Q: What is the target, and where is its site?

A: It is an HTH merR-type domain-containing protein from a Planctomycetota bacterium. The site is a mostly helical surface mixing hydrophobic and charged side chains. All structures and binding effects here are computed, not measured.

Q: The target sequence is MRSDAMREERLTFAELTKLSGLKETLLRRYVMLGLIEPLGKGRGRRLLFDRRAVRRAKLIYMLNKSGYTLEEIRRIFIDSRRRPVEPREGGVE

The starting minibinder is QRRPALSPEEREFLREFFDKVTEADDESTRTKYKDVIRRHFSKSSPRVLSALLRFAADDLGLDTDEFIRRLQ

Folding the sequences together gives this model.
């Protein structure tokens, strides 16, 4: 057992792959793009994920298969785009 | 090729939906999906709505058509 009390609430990458049913290469891409954020990074052991990452990965997959790029999906989860939301037609209508 | 970009309303819908998914436990999940989907139903493109309906049904262990019927 680890010295931390983070046992059953944490998933390894392999468990995330199994539970989500997605290909390992696809999930790695999600992690690299920041769509799925691990709980622990750069520890001397495997990356660990929140159990909720399974649902997140499945949702990202469904949106991607519906025709949105991973970059478009990433923008949904990053609150960096706070500009005026509606492009106006310049008021020349 | 190019699809319409997600509108601000669609981004808010997806963010709200995602928040419900990530905070959901077992018992209240269906109600949360129904509430969020119904609130945004008429404002979302068919593509976004279809994806979310399929996802929600799968997460609940329901057939998509069955889930849609229960939304009514």
């Amino acid at each position: 057992m680890r010295s931390d009390a983070m046992r059953e609430e944490r998933l390894t990458f392999a468990e995330l792959t199994k539970l989500s049913g997605l290909k390992e290469t696809l999930l790695r891409r999600y992690v690299m793009l920041g769509l799925i954020e691990p709980l622990g990074k750069g520890r001397g052991r495997r990356l660990l994920f929140d159990r909720r990452a399974v649902r997140r990965a499945k949702l990202i997959y469904m949106l991607n298969k519906s025709g949105y790029t991973l970059e478009e999906i990433r923008r949904i989860f990053i609150d960096s785009r706070r500009r005026p939301v509606e492009p106006r037609e310049g008021g020349v209508e | 090729q190019r699809r319409p970009a997600l509108s601000p309303e669609e981004r808010e819908f997806l963010r709200e939906f995602f928040d419900k998914v990530t905070e959901a436990d077992d018992e209240s999940t269906r109600t949360k999906y129904k509430d969020v989907i119904r609130r945004h139903f008429s404002k979302s493109s068919p593509r976004v709505l279809s994806a979310l309906l399929r996802f929600a049904a799968d997460d609940l262990g329901l057939d998509t058509d069955e889930f849609i019927r229960r939304l009514q």

How do they meet?

A: Mainly through binder helices 1 and 3, which cover target L59, M62, L63, Y68, I76 and F77 and reach R55 and K58. Below, swapped residues are always the binder's, and the residues they touch are the target's.

Q: R2, in a loop, has no steady contact; V48, in helix 3, rests on Y68. Does R2P/V48F make the association less stable?

A: No, it is predicted to be far more stable, and this becomes the incumbent. F48 touches L63 and Y68, with a backbone hydrogen bond to Y68, while P2 stays free. The ring probably fills this hydrophobic patch better, though neither swap is isolated.

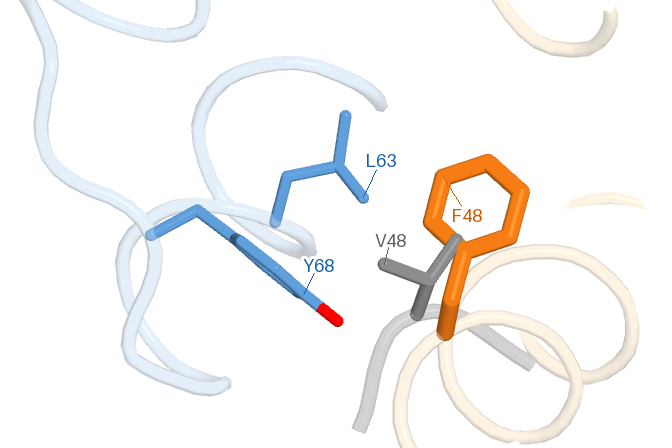
V48F beside target L63 and Y68, with the old side chain gray, the new orange and target residues blue. Only one of the repeated predictions is pictured each time, with dashes for its possible hydrogen bonds; the discussion ignores those that don't recur across predictions.

Q: Loop residue A5 grazes Y68 and E72; S50, in helix 3, has no lasting partner. Is A5E/S50R a better binder than the incumbent?

A: No, it is predicted to be poorer. E5 meets E72, R50 finds no partner, and binder F17 loses target L59. The contacts don't single out a cause.

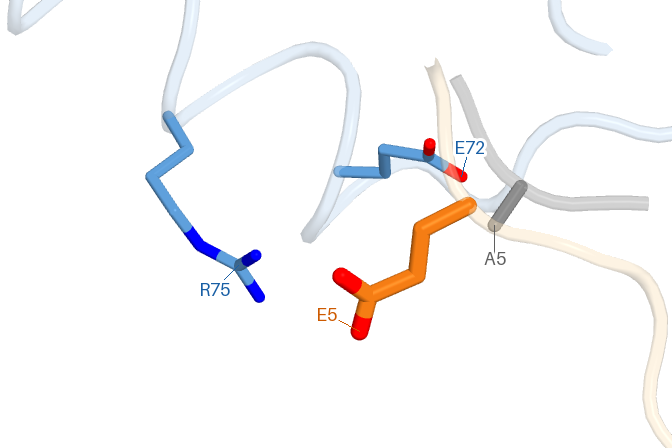
A5E with target E72 and R75.

Q: F18, in helix 1, touches L59 and F77, loop residue D25 salt-bridges R52, and A51 skims M62, L63 and S66. With F18Y/D25N/A51L, should we expect improvement?

A: No, expect a steep decline, with no reliable placement. A buried hydroxyl, a lost charge or crowding could each contribute.

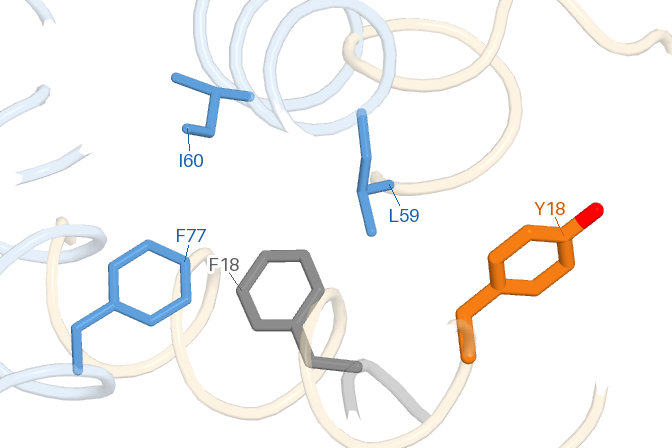
F18Y overlaid on the earlier pose, with target L59, I60 and F77.

Q: R30, in helix 2, lies near the like-charged R55. In helix 3, A51 skims M62, L63 and S66, and F55 covers R55, K58 and L59. Is R30M/A51Q/F55Y stronger?

A: No, it is modelled as far weaker. M30 is free, Q51 hydrogen-bonds to S66 and Y55 to target R55's backbone, but binder F48 loses Y68. The new polar bonds may come at the expense of packing.

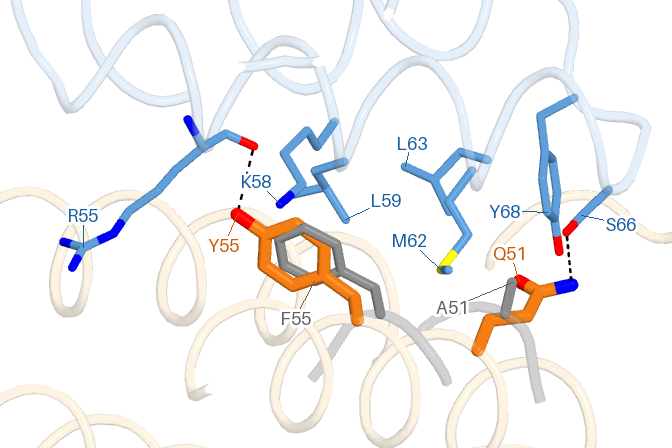
F55Y and A51Q with target R55, K58, L59, M62 and S66.

Q: K20, in helix 1, has no steady partner; F55 covers R55, K58 and L59. Does K20A/F55N destabilize the association?

A: Yes, greatly, in the prediction, and the binder's position becomes uncertain. Small, polar asparagine probably cannot replace the ring against leucine and the carbon stems of arginine and lysine.

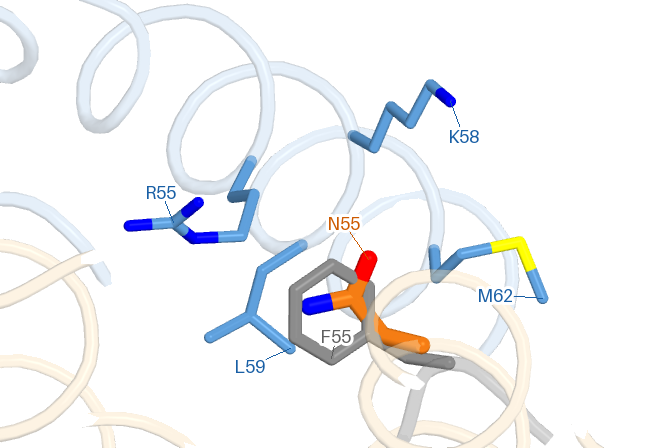
F55N with target R55, K58, L59 and M62.

Q: A5 grazes Y68 and E72. In helix 3, L52 touches L59 and D58 has no lasting contact. Is A5E/L52I/D58Q the better binder?

A: Yes, it is predicted to be better and becomes the incumbent. E5 meets E72, I52 brushes L59 and L63, Q58 brushes M62, and binder A51 gains M62. Subtle repacking may explain it; A5E also appears in a poorer design, so it earns no separate credit.

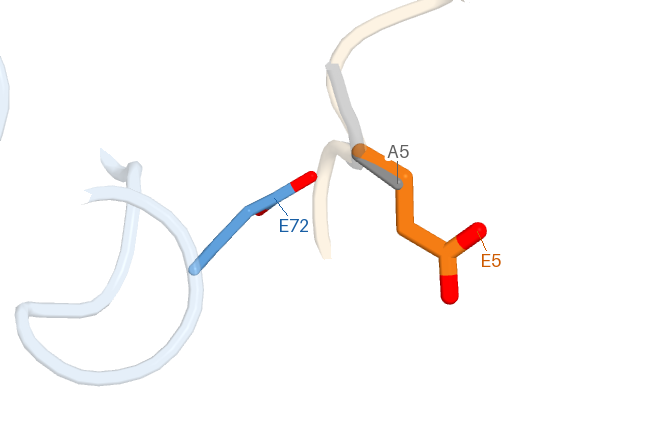
A5E beside target E72.

Q: Loop residue P4 lies against G67 and Y68; F55 covers R55, K58, L59 and M62. Should P4A/F55S bring improvement?

A: No, expect a large decline and no dependable binding geometry. Serine would likely leave the ring's space unfilled.

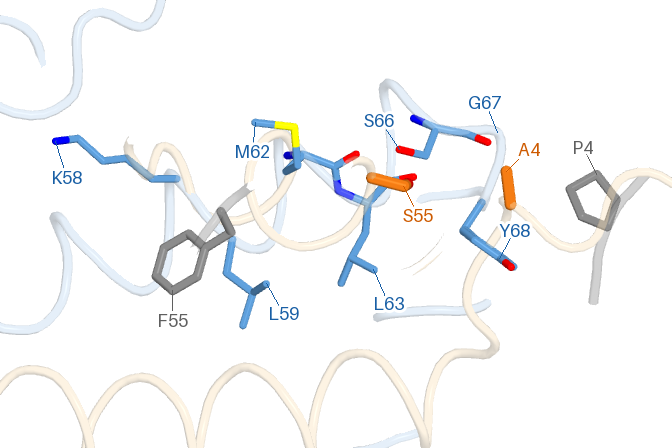
F55S and P4A overlaid on the earlier pose, with target L59, M62, G67 and Y68.

Q: In helix 1, R15 touches I76 and hydrogen-bonds to its backbone, while F17 touches L59. Is R15G/F17L stronger?

A: No, it is computed to be far weaker, without a trustworthy placement. Glycine removes the side chain and may loosen the helix, while leucine may cover L59 less well.

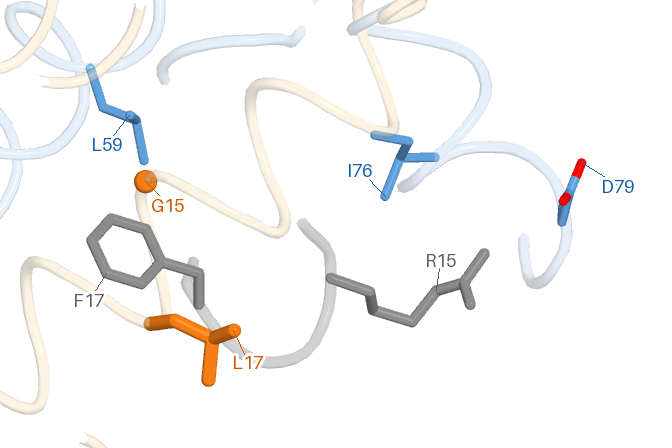
R15G and F17L overlaid on the earlier pose, with target L59, I76 and D79.

Q: In helix 1, F18 contacts R56, L59, I60, L63, I73 and F77, and T22 touches R56. Does F18L/T22D make the association less stable?

A: No, predicted stability rises, making this the incumbent. L18 keeps R56 and F77; D22 touches R52 and salt-bridges R56. An acid plausibly suits these arginines while leucine preserves enough packing, though their contributions aren't separated.

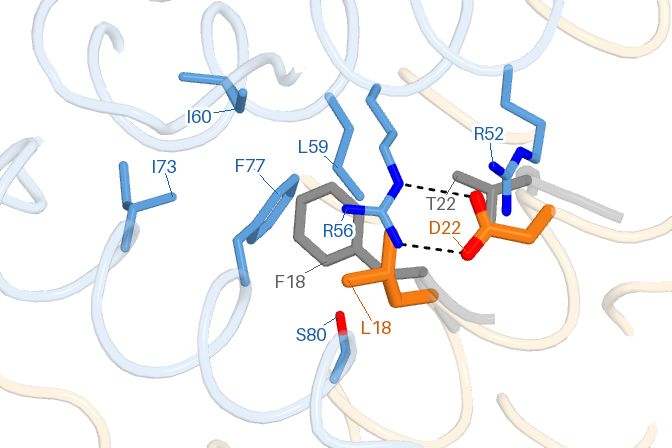
F18L and T22D with target R52, R56, L59 and F77.

Q: Loop residue D26 has no steady partner; F55 covers R55, K58 and L59. Is D26E/F55N better than the incumbent?

A: No, it is predicted to be much poorer, with no settled arrangement. Losing the ring is again the likely cause.

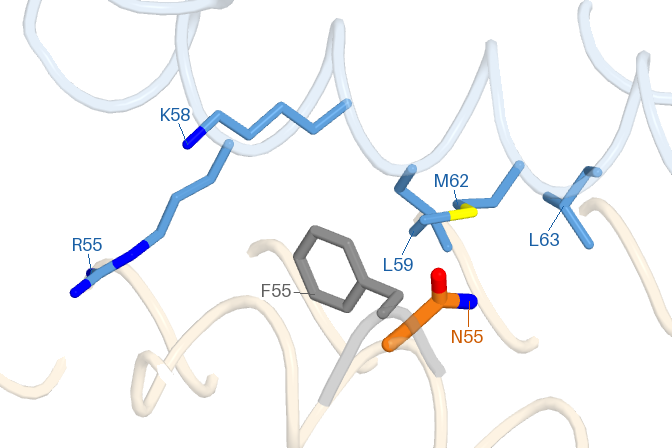
F55N overlaid on the earlier pose, with target R55, K58 and L59.

Q: L14, in helix 1, touches L63 and I76; F48 touches L63 and Y68. Should we expect L14Y/F48M to help?

A: No, expect a sharp decline, with the docking left uncertain. Tyrosine may crowd the patch around L63, and flexible methionine may fill it less well than a ring.

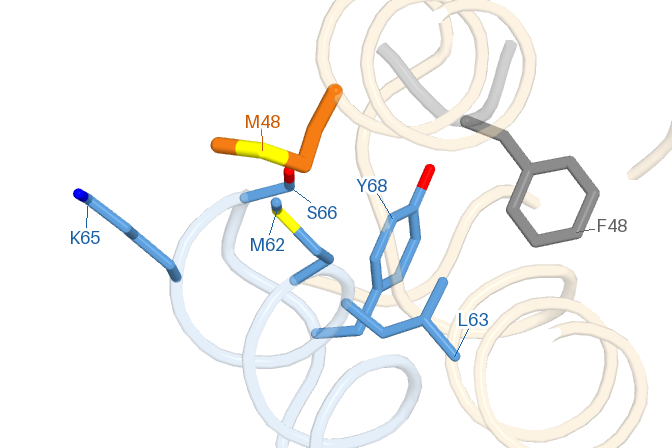
F48M overlaid on the earlier pose, with target L63, S66 and Y68.

Q: F17 touches L59, while D26 and S50 lack steady partners. Is F17Y/D26E/S50R stronger?

A: No, predicted binding is far weaker, and the placement is unreliable. A hydroxyl may fit badly near L59, but S50R also appears in an earlier decline.

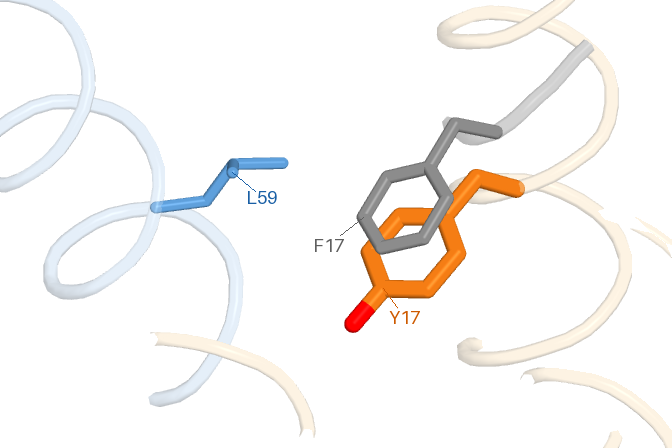
F17Y beside target L59.

Q: P4 lies against G67 and Y68; F55 covers R55, K58 and L59. Does P4A/F55N destabilize the association?

A: Yes, severely, as modelled, leaving no convincing complex. F55N fares badly with each companion, which implicates the missing ring.

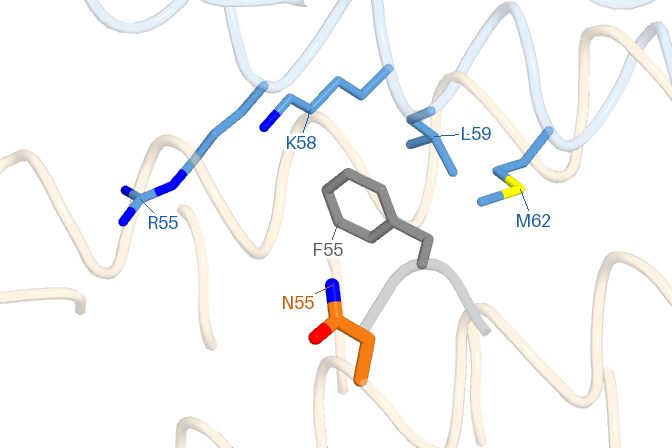
F55N overlaid on the earlier pose, with target K58, L59 and M62.

Q: P4 has those same contacts; E12, in helix 1, has no steady ones. Is P4A/E12A the better binder?

A: No, they are predicted to be on par, so the incumbent stays. A4 keeps Y68 and forms a backbone hydrogen bond with G67; A12 is free. Proline seems dispensable, pointing further to binder position 55 in the earlier P4A declines.

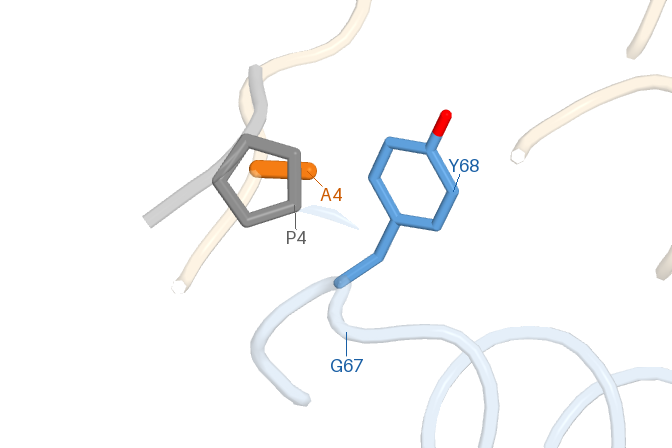
P4A with target G67 and Y68.

Q: In helix 1, V21 touches R55, and D22 touches R52 and salt-bridges R56; I52 grazes L59. Should V21I/D22S/I52S improve things?

A: No, expect a large decline, with no credible placement. Serines remove a charge and a hydrophobic side chain, and either loss could matter, as could isoleucine's extra bulk.

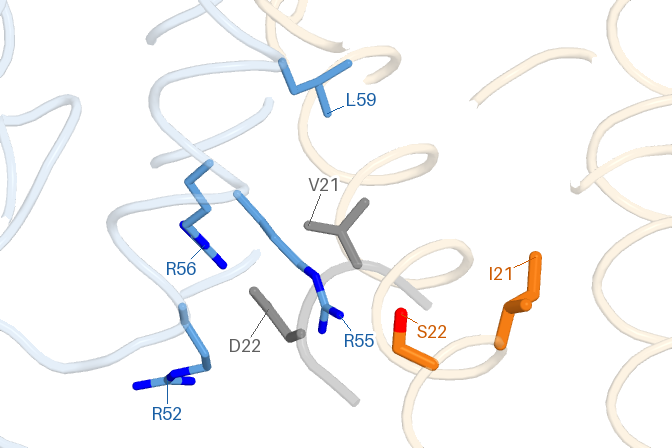
V21I and D22S overlaid on the earlier pose, with target R52, R55 and R56.

Q: T64 and L71, in helix 4, make no lasting target contact. Is T64P/L71V stronger?

A: No, it is predicted to bind about as well, and the incumbent stays. Both new residues remain off the interface, which probably explains it.

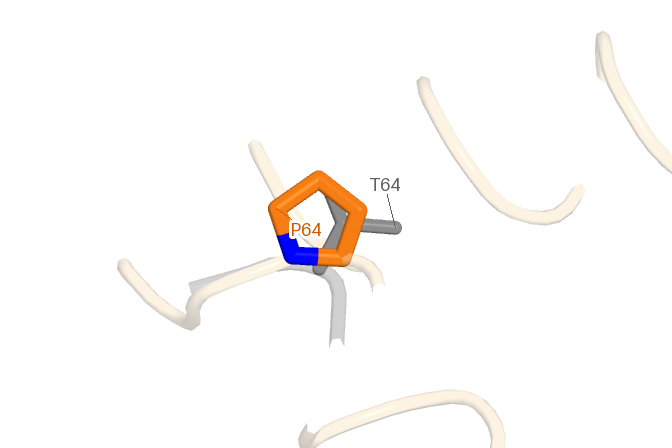
T64P, with no target residue near enough to draw.

Q: P4 lies against G67 and Y68, and D26 has no steady partner. Does P4A/D26E make the association less stable?

A: No, computed stability is about the same, and neither swap is kept. A4 retains both contacts and adds a backbone hydrogen bond with G67; E26 stays free. D26E therefore seems unlikely to explain the earlier declines.

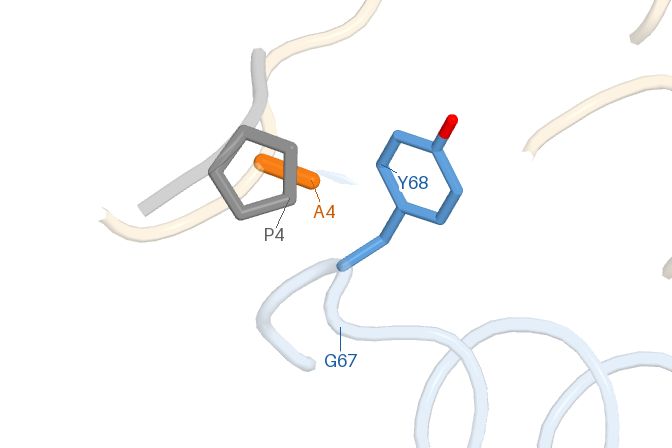
P4A beside target G67 and Y68.

Q: V21 touches R55, and K32, in helix 2, sits near that same positive charge. Is V21E/K32D better than the incumbent?

A: No, it is predicted to be far poorer. Neither acid makes a steady target contact. Valine's packing is lost without a salt bridge in return, suggesting that opposite charge alone isn't enough.

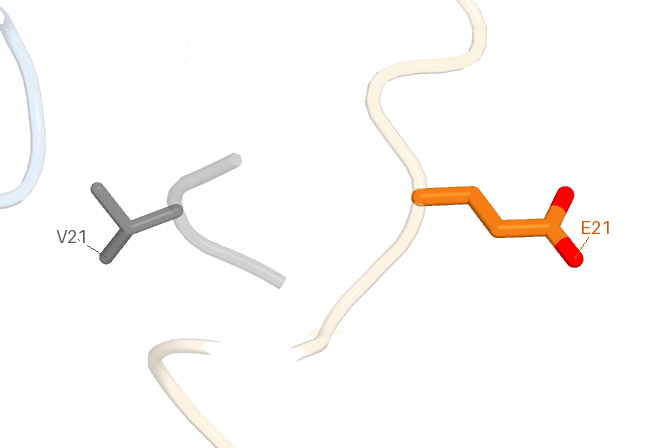
V21E, with the old binder overlaid on the new pose and no target residue near enough to draw.

Q: V21 touches R55, and A51 touches L63. With V21G/A51F, should we expect improvement?

A: No, expect a steep decline and no well-defined complex. Glycine gives up packing, and phenylalanine may be too large for alanine's space.

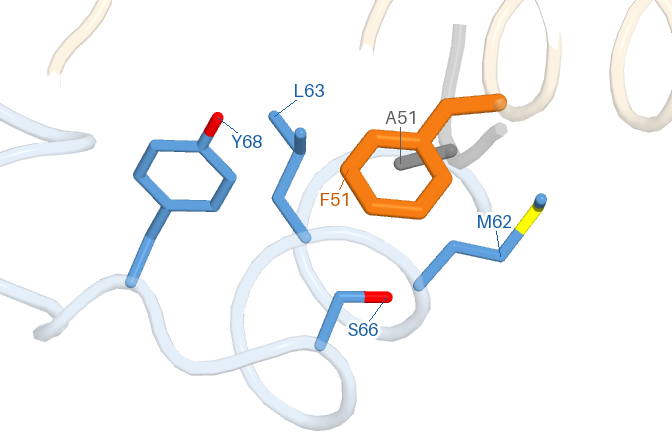
A51F overlaid on the earlier pose, with target M62, L63, S66 and Y68.

Q: Which design is best overall?

A: The one carrying R2P/A5E/F18L/T22D/V48F/L52I/D58Q, predicted to bind far better than the start, with a confidently modelled interface.

Its sequence is QPRPELSPEEREFLREFLDKVDEADDESTRTKYKDVIRRHFSKSSPRFLSAILRFAAQDLGLDTDEFIRRLQ

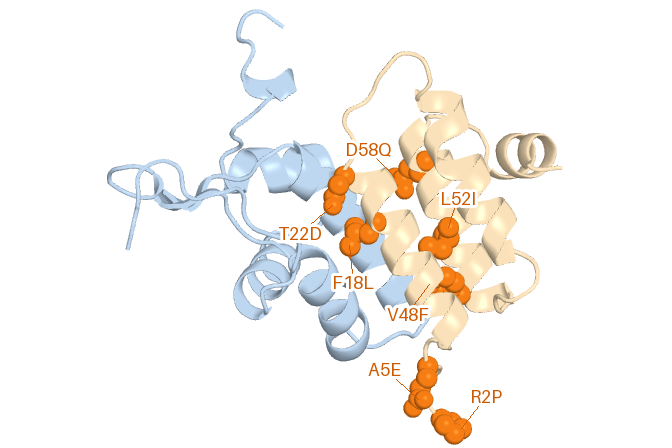
The final complex, with the target pale blue, the binder pale orange and side chains differing from the start as orange spheres.

Q: What does this target want from a binder?

A: The predictions favor a hydrophobic center with acids at its edge. Binder F55 covers target R55, K58 and L59, and binder F48 meets target L63 and Y68. Along helix 1, binder L14, F17, L18 and V21 give nonpolar cover to target L63, I76, L59, F77 and R55. Binder D19, D22, D25 and D59 pair with target R83, R56 and R55.

They disfavor small polar residues at binder position 55 most clearly. Designs that enlarge A51, replace V21 or F17, or put tyrosine in the hydrophobic center also fare badly, though always alongside other swaps. Binder positions 4, 12, 26, 64 and 71 appear to tolerate the swaps tried.